# Reading a minibinder interface on UPF0201 protein M164_1168

The surface this binder covers is mostly a long loop near the target's C-terminus, with some adjoining helix. It presents an arginine, a histidine, a tryptophan and several prolines. The target is UPF0201 protein M164_1168 from Saccharolobus islandicus, and its partner is a 93-residue minibinder.

Target sequence: MVKVMVVAEVRPSEDVNKVLSAISNFFDFEKTNTRKEGIIDILVLEARTLKSLLKFHRVLRNERILDSARKYLMKGIEGNTIAFMIHKQAAAVGVLSFVDNDKESPLGAIKFYIEYQNPKEVVDWLAPRTAHGVPLWDNPIPPDV

Starting binder: GKYILAFIHEYMSKPIAMLLKFDSKEEVEKEAEELVELILYDDKLDVIAKVKNGKIFLRITNDDGNRDKLMIVPATEGDDVSEFFKEFEEIKN

In silico complex, binder last:
């Protein structure tokens, strides 16, 4: 079973629609939920298909960051889940920038959680091995089973 | 294109092939040579290369210890890709 979940804070100074737009530059969500934690809204966006990440897949190639992405994605594997974070302000302008911790993104990072039975197969799809930054092969999208 | 360059690697525990089409045998051989050079000259990769029967066999390790095997085959449309998969499976990790 495939589950992609993206979580972001929306601070009182932020426009929720701009945060949604920033995330939609990389992720085609199917469901949205919002919960409040004090004065902060927590957006939880979900999809049940890896096709939700086709924009993410394209951006990794257009920005030529496959080597860096592979390191972050592989490091983020725990059990059946890949967890990583990207910079919120960069995302708002369509730039994908991995961060190591939440504080590197001033208004909180955008957090991705990709659940898949064989998570390395998802990494090999998104960020295959390169030579001089050029992917050696173009793997097909893993099945949604 | 009547001529192809087949790239065979392992994905999801099985061999898969990517096929590039060309109009001439010379273009296929030139593309194969350029791709092998790209791989061999990457400082981040440790590569063991062998050539047998016009096929190029590569074992690739990066700095993180991840290992891949790759087979590059100049071929033509109509060649049996399943025979290439058998040869690929015989490459030792």
């Amino acid at each position: 079973m495939v589950k992609v979940m993206v979580v972001a804070e929306v601070r009182p100074s932020e426009d929720v629609n701009k945060v949604l737009s920033a995330i939609s530059n990389f992720f085609d969500f199917e469901k949205t939920n919002t919960r409040k934690e004090g004065i902060i809204d927590i957006l939880v966006l979900e999809a049940r298909t890896l096709k939700s990440l086709l924009k993410f897949h394209r951006v990794l190639r257009n920005e030529r960051i496959l080597d860096s992405a592979r390191k972050y994605l592989m490091k983020g594997i725990e059990g059946n889940t890949i967890a990583f974070m990207i910079h919120k302000q960069a995302a708002a302008v369509g730039v994908l920038s991995f961060v190591d911790n939440d504080k590197e993104s001033p208004l909180g990072a955008i957090k991705f959680y990709i659940e898949y039975q064989n998570p390395k197969e998802v990494v090999d799809w998104l960020a295959p091995r390169t030579a001089h930054g050029v992917p050696l092969w173009d793997n097909p999208i893993p099945p949604d089973v | 294109g009547k001529y192809i360059l087949a790239f065979i690697h392992e994905y999801m525990s099985k061999p898969i092939a990517m096929l590039l089409k060309f109009d001439s045998k010379e273009e296929v051989e030139k593309e194969a040579e350029e791709l092998v050079e790209l791989i061999l000259y990457d400082d981040k990769l440790d590569v063991i290369a062998k050539v047998k029967n016009g096929k190029i066999f590569l074992r690739i390790t990066n700095d993180d210890g991840n290992r891949d095997k790759l087979m590059i085959v100049p071929a033509t449309e109509g060649d049996d890709v399943s025979e290439f998969f058998k040869e690929f499976e015989e490459i030792k990790n």

Every structure here, like every gain, loss or tie, is a computed estimate rather than a measurement. Each round makes one or more swaps in the baseline, the best binder so far.

## 1. Y11Q

How would you rate Y11Q: helpful, harmful or neutral? It is predicted to hurt badly and is dropped. On the binder's first strand, Y11 lies against target E121, D124, N139 and P140, hydrogen-bonding to the backbones of E121 and P140. With glutamine, the binder cannot be placed reliably, perhaps because it lacks the ring's breadth and reach.

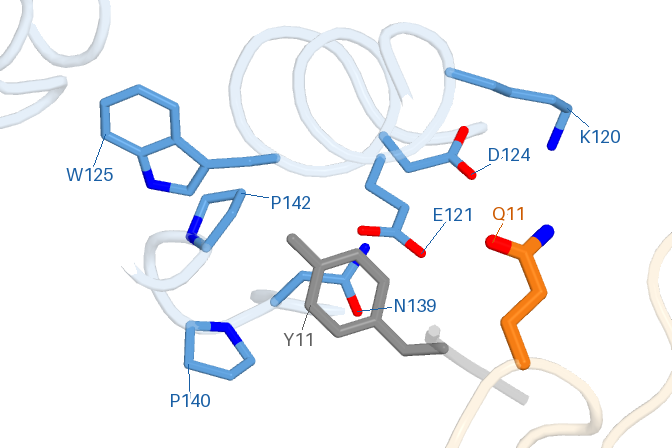
Y11Q overlaid on the earlier pose, with the old side chain gray, the new one orange, and target residues including E121 and P140 blue. Each close-up shows one of several predicted models, with close polar atoms joined by dashes; the text follows the consensus of the predictions, so the two can differ.

## 2. R67V

Does R67V make the binder hold the target better? Yes, predicted binding rises, and the swap enters the baseline. Either residue on the fifth strand only grazes target R129, which now rests against binder L45 instead of N62. Valine generally suits strands, but the contacts offer no clear explanation.

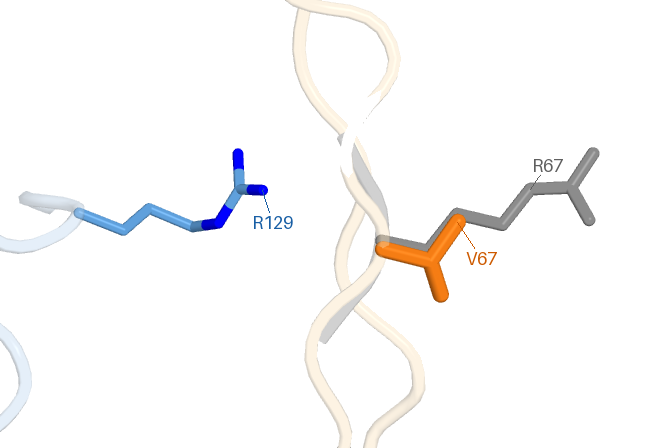
R67V beside target R129.

## 3. Y11G

How would binding shift with Y11G? It is expected to weaken sharply, so tyrosine stays. Glycine removes the whole side chain that spans target E121 and P140, and no dependable binding arrangement emerges. As with glutamine, the likely cost is leaving that patch unfilled.

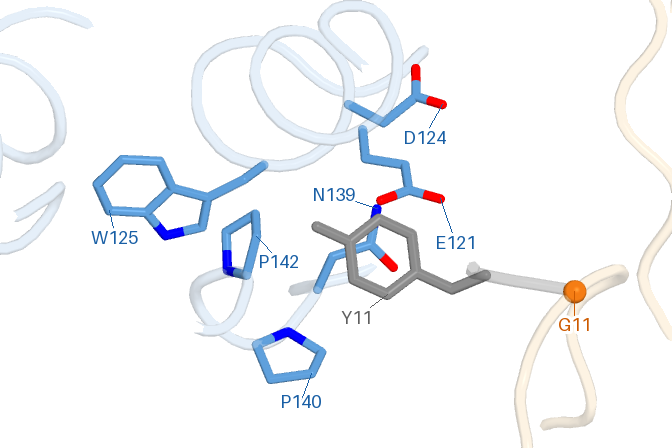
Y11G overlaid on the earlier pose, near target E121, D124 and P140.

## 4. H9F, N62D and D68V

Do H9F, N62D and D68V together help or hurt? They hurt greatly in the prediction, and none is kept. In the baseline, binder H9 touches target W137 and hydrogen-bonds to N139, binder N62 hydrogen-bonds to target R129, and binder D68 forms a salt bridge with that arginine. The variant's placement is uncertain, and no single swap can be blamed.

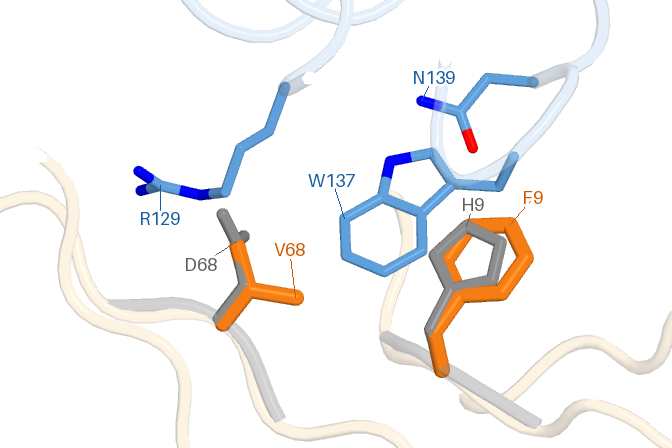
H9F and D68V overlaid on the earlier pose, with target R129, W137 and N139.

## 5. I16L, D64A and D68E

Would you call I16L, D64A and D68E helpful, harmful or neutral? The set is predicted to be very harmful and is discarded. Binder I16 only brushes target N139 and P140, as binder D64 does target R129. Binder D68 presses against both R129 and W137, making its lengthening a suspect, though the variant gives no trustworthy structure to check.

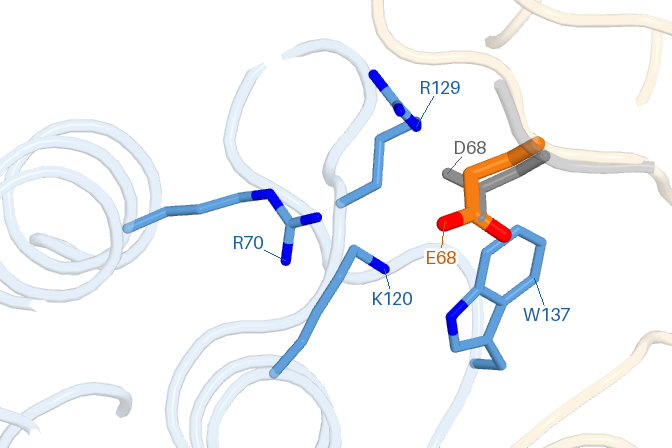
D68E overlaid on the earlier pose, near target R129 and W137.

## 6. H9Q

Does H9Q improve binding? No, predicted binding is far worse, and histidine remains. From the first strand, H9 offers a flat ring to target W137 and a hydrogen bond to N139. Glutamine can hydrogen-bond but has no ring, which may be why the variant finds no convincing fit.

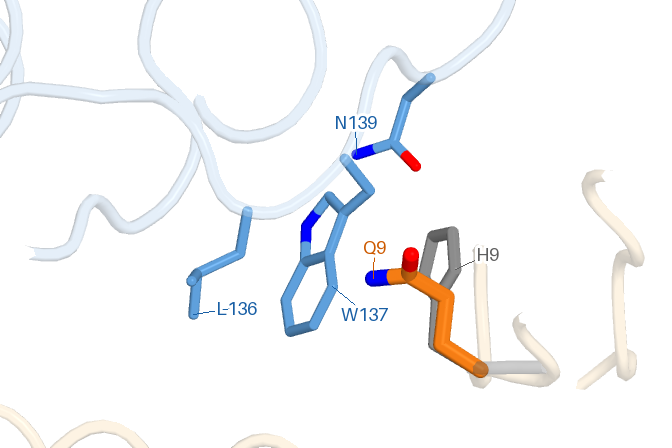
H9Q overlaid on the earlier pose, with target L136, W137 and N139.

## 7. I39L

What happens to binding if the binder takes on I39L? It is predicted to weaken, so the baseline stands. Both side chains reach target L136 from the binder's first helix, but binder L45 loses its contact with target R129. Moving the side chain's branch point may disturb the local fit.

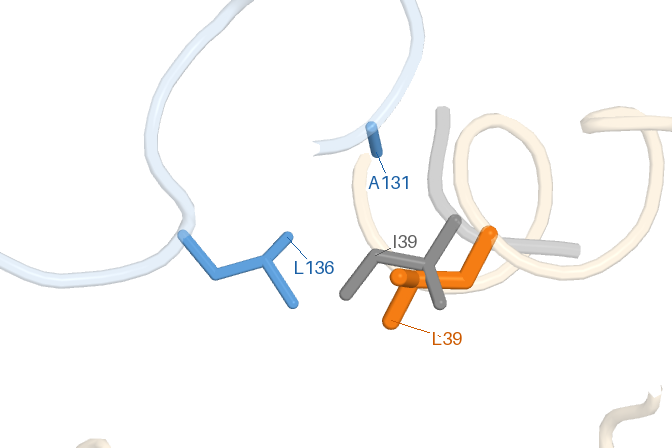
I39L beside target A131 and L136.

## 8. D68E

Does D68E alone help or hurt? It hurts computed binding severely and is rejected. On the fifth strand, glutamate keeps the salt bridge to target R129 and the contact with W137, while R129 gains contact with binder N62 and loses it with L45. These small changes hardly explain so large a drop, though the extra methylene may hold the arginine less favorably.

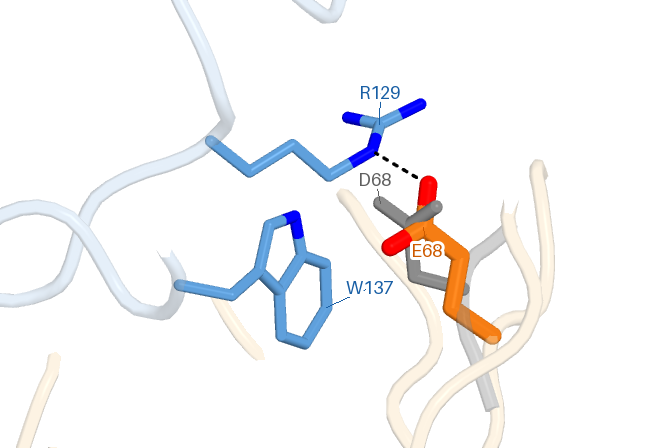
D68E with target R129 and W137.

## 9. Y41T

Is Y41T a help, a hindrance or neutral? It is a predicted help and joins the baseline. Tyrosine on the first helix only skims target H132, whereas threonine hydrogen-bonds to it. A hydroxyl close to the backbone seems better placed here than one at the tip of a ring.

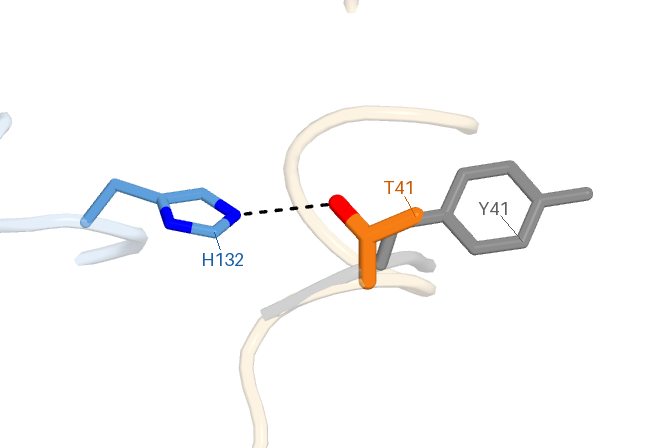
Y41T beside target H132.

## 10. N66E

Does N66E make for better binding? No, predicted binding stays about the same, and asparagine is retained. Glutamate preserves the fifth strand's backbone hydrogen bond to target R129 and adds salt bridges to target R70 and R129. Elsewhere, binder D64 gains a bridge to target K71, while binder K44 loses one to target D67. The cost of drawing charges out of water may cancel any benefit.

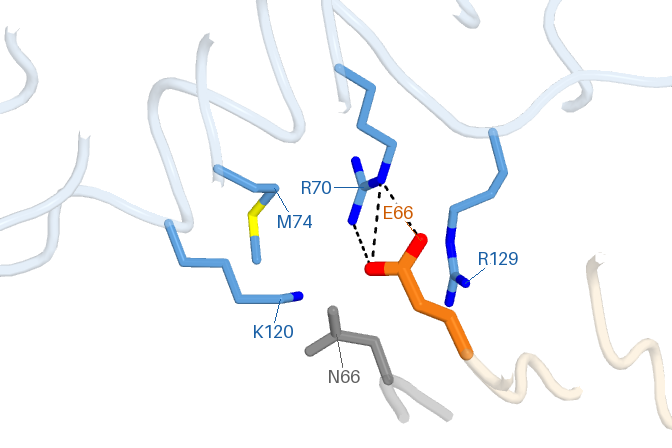
N66E among target R70, M74, K120 and R129.

## 11. H9Y, Y11F and N62D

How would binding respond to H9Y, Y11F and N62D? It is expected to fall steeply, so all are set aside. Binder Y9 still meets target W137, but hydrogen-bonds to the backbone of D138 instead of to N139. Binder F11, lacking a hydroxyl, loses the bonds to target E121 and P140, while binder D62 gains a salt bridge to target R129. The altered first-strand bonds plausibly outweigh that gain, but the effects cannot be separated.

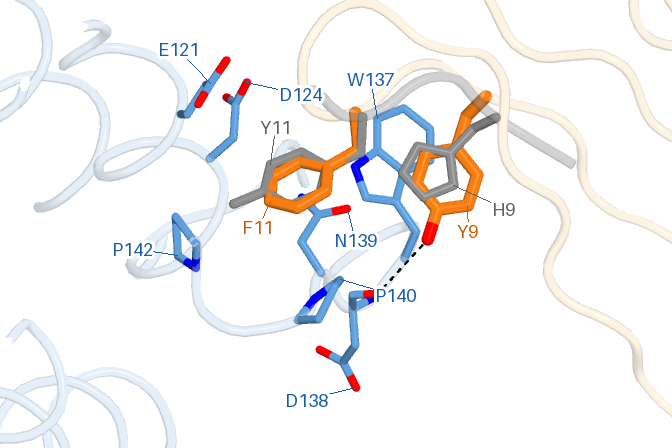
Y11F and H9Y near target E121, W137, D138, N139 and P140.

## 12. H9F, V47I and T61I

Will H9F, V47I and T61I help or hurt? They are predicted to hurt heavily, leaving the baseline unchanged. Binder V47 has no lasting target contact, and binder T61 only grazes target R129. Phenylalanine cannot make histidine's hydrogen bond to target N139, a possible cause, but the swaps come together and the complex is too uncertain to inspect.

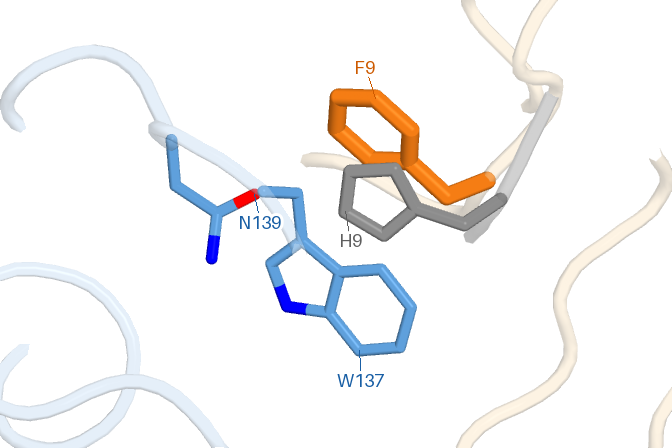
H9F overlaid on the earlier pose, with target W137 and N139.

## 13. D68F

How does D68F rate: better, worse or level? It is far worse by prediction, and aspartate stays. Phenylalanine puts an uncharged ring where a small acid pairs with target R129 beside W137, and no credible placement results. Together with D68E, this suggests that the site tolerates little extra size.

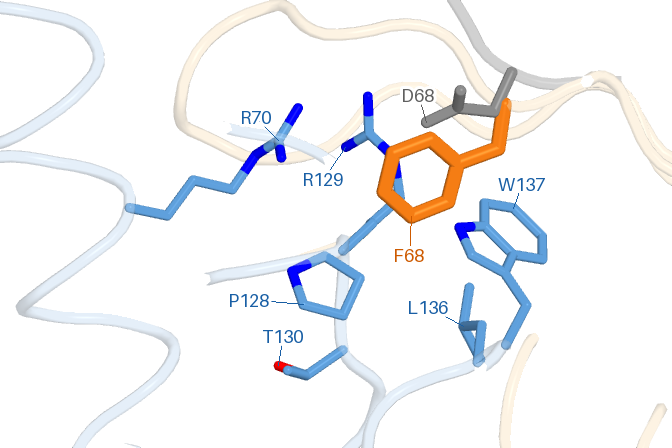
D68F overlaid on the earlier pose, near target R129, L136 and W137.

## 14. L70I

Does L70I tighten binding? No, computed binding is about level, so leucine remains. Either residue on the fifth strand rests against target W137, and binder F7 now reaches that tryptophan too. This position appears to accept either hydrophobic shape.

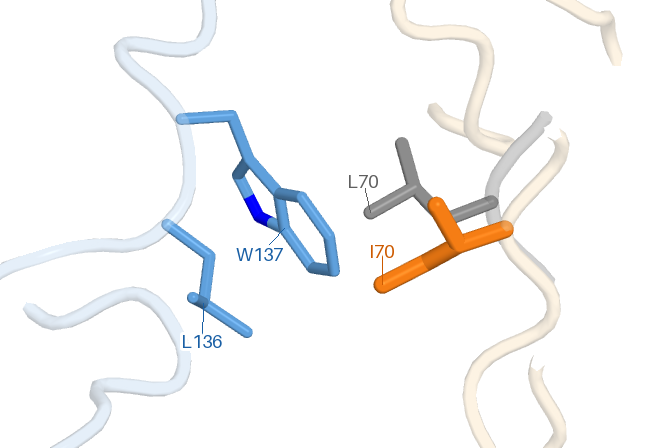
L70I beside target L136 and W137.

## 15. F7L, N62D and V67R

Which way would F7L, N62D and V67R move binding? It is predicted to strengthen, and all are carried forward. On the fourth strand, D62 turns a glancing contact with target R129 into a salt bridge. Binder L7 just reaches target L136, and the restored R67 still only skims R129. Binder I16 and M18 also settle against target P140 and W137 respectively, and binder T41 adds a backbone hydrogen bond to target H132. The new charge pair is an appealing explanation, but no variant isolates it.

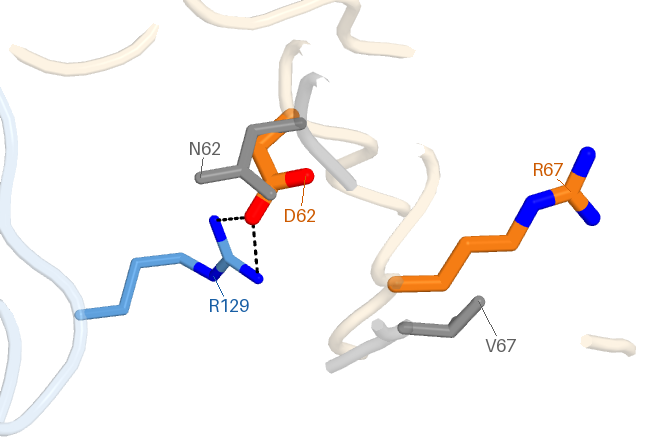
N62D and V67R around target R129.

## 16. N66E

On this baseline, does N66E help or hurt? Neither, according to the prediction, so it is not adopted. Glutamate forms salt bridges with target R70, K120 and R129, but gives up the backbone hydrogen bond to R129 and approaches the negatively charged target D124. These effects may offset one another.

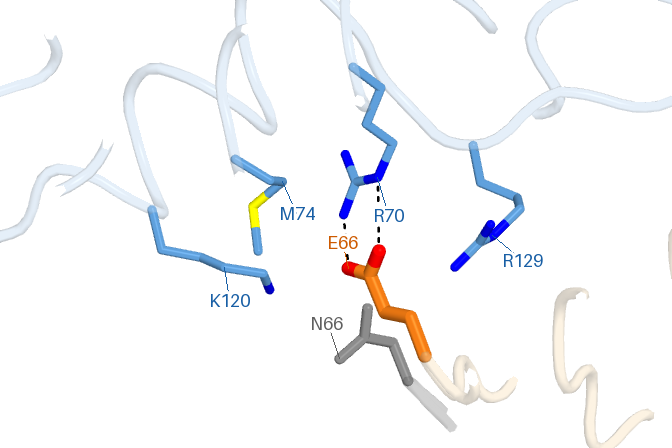
N66E with target R70, M74, K120 and R129.

## What this target wants

The best design comes from round 15 and is predicted to bind far better than the start. Because position 67 returns to arginine, its net changes are F7L, Y41T and N62D.

Final binder: GKYILALIHEYMSKPIAMLLKFDSKEEVEKEAEELVELILTDDKLDVIAKVKNGKIFLRITDDDGNRDKLMIVPATEGDDVSEFFKEFEEIKN

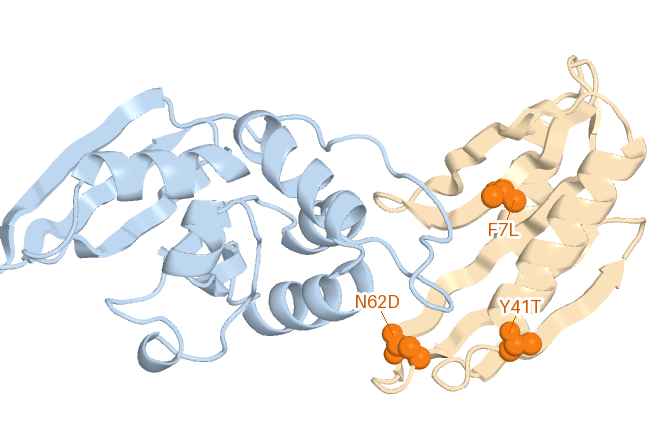
The final complex, with the target pale blue, the binder pale orange and side chains that differ from the start as orange spheres.

The predictions favor an interface carried by binder H9, Y11 and D68. Position 9 suits histidine, with a ring for target W137 and a hydrogen bond for N139. Position 11 suits tyrosine, which covers target E121 and P140 and bonds to their backbones. Position 68 suits a short acid beside target R129 and W137. Every variant that alters any of these ranks far worse.

Around them, the predictions favor binder I39 against target L136, binder T41 bonding to target H132, and leucine or isoleucine at binder position 70 against target W137. A second acid facing R129, binder D62, belongs to the best combination, although its own share is unknown.

They argue against shrinking binder Y11, enlarging D68, or assuming that a conservative swap such as I39L is harmless. Extra salt bridges from binder position 66 bring no predicted gain.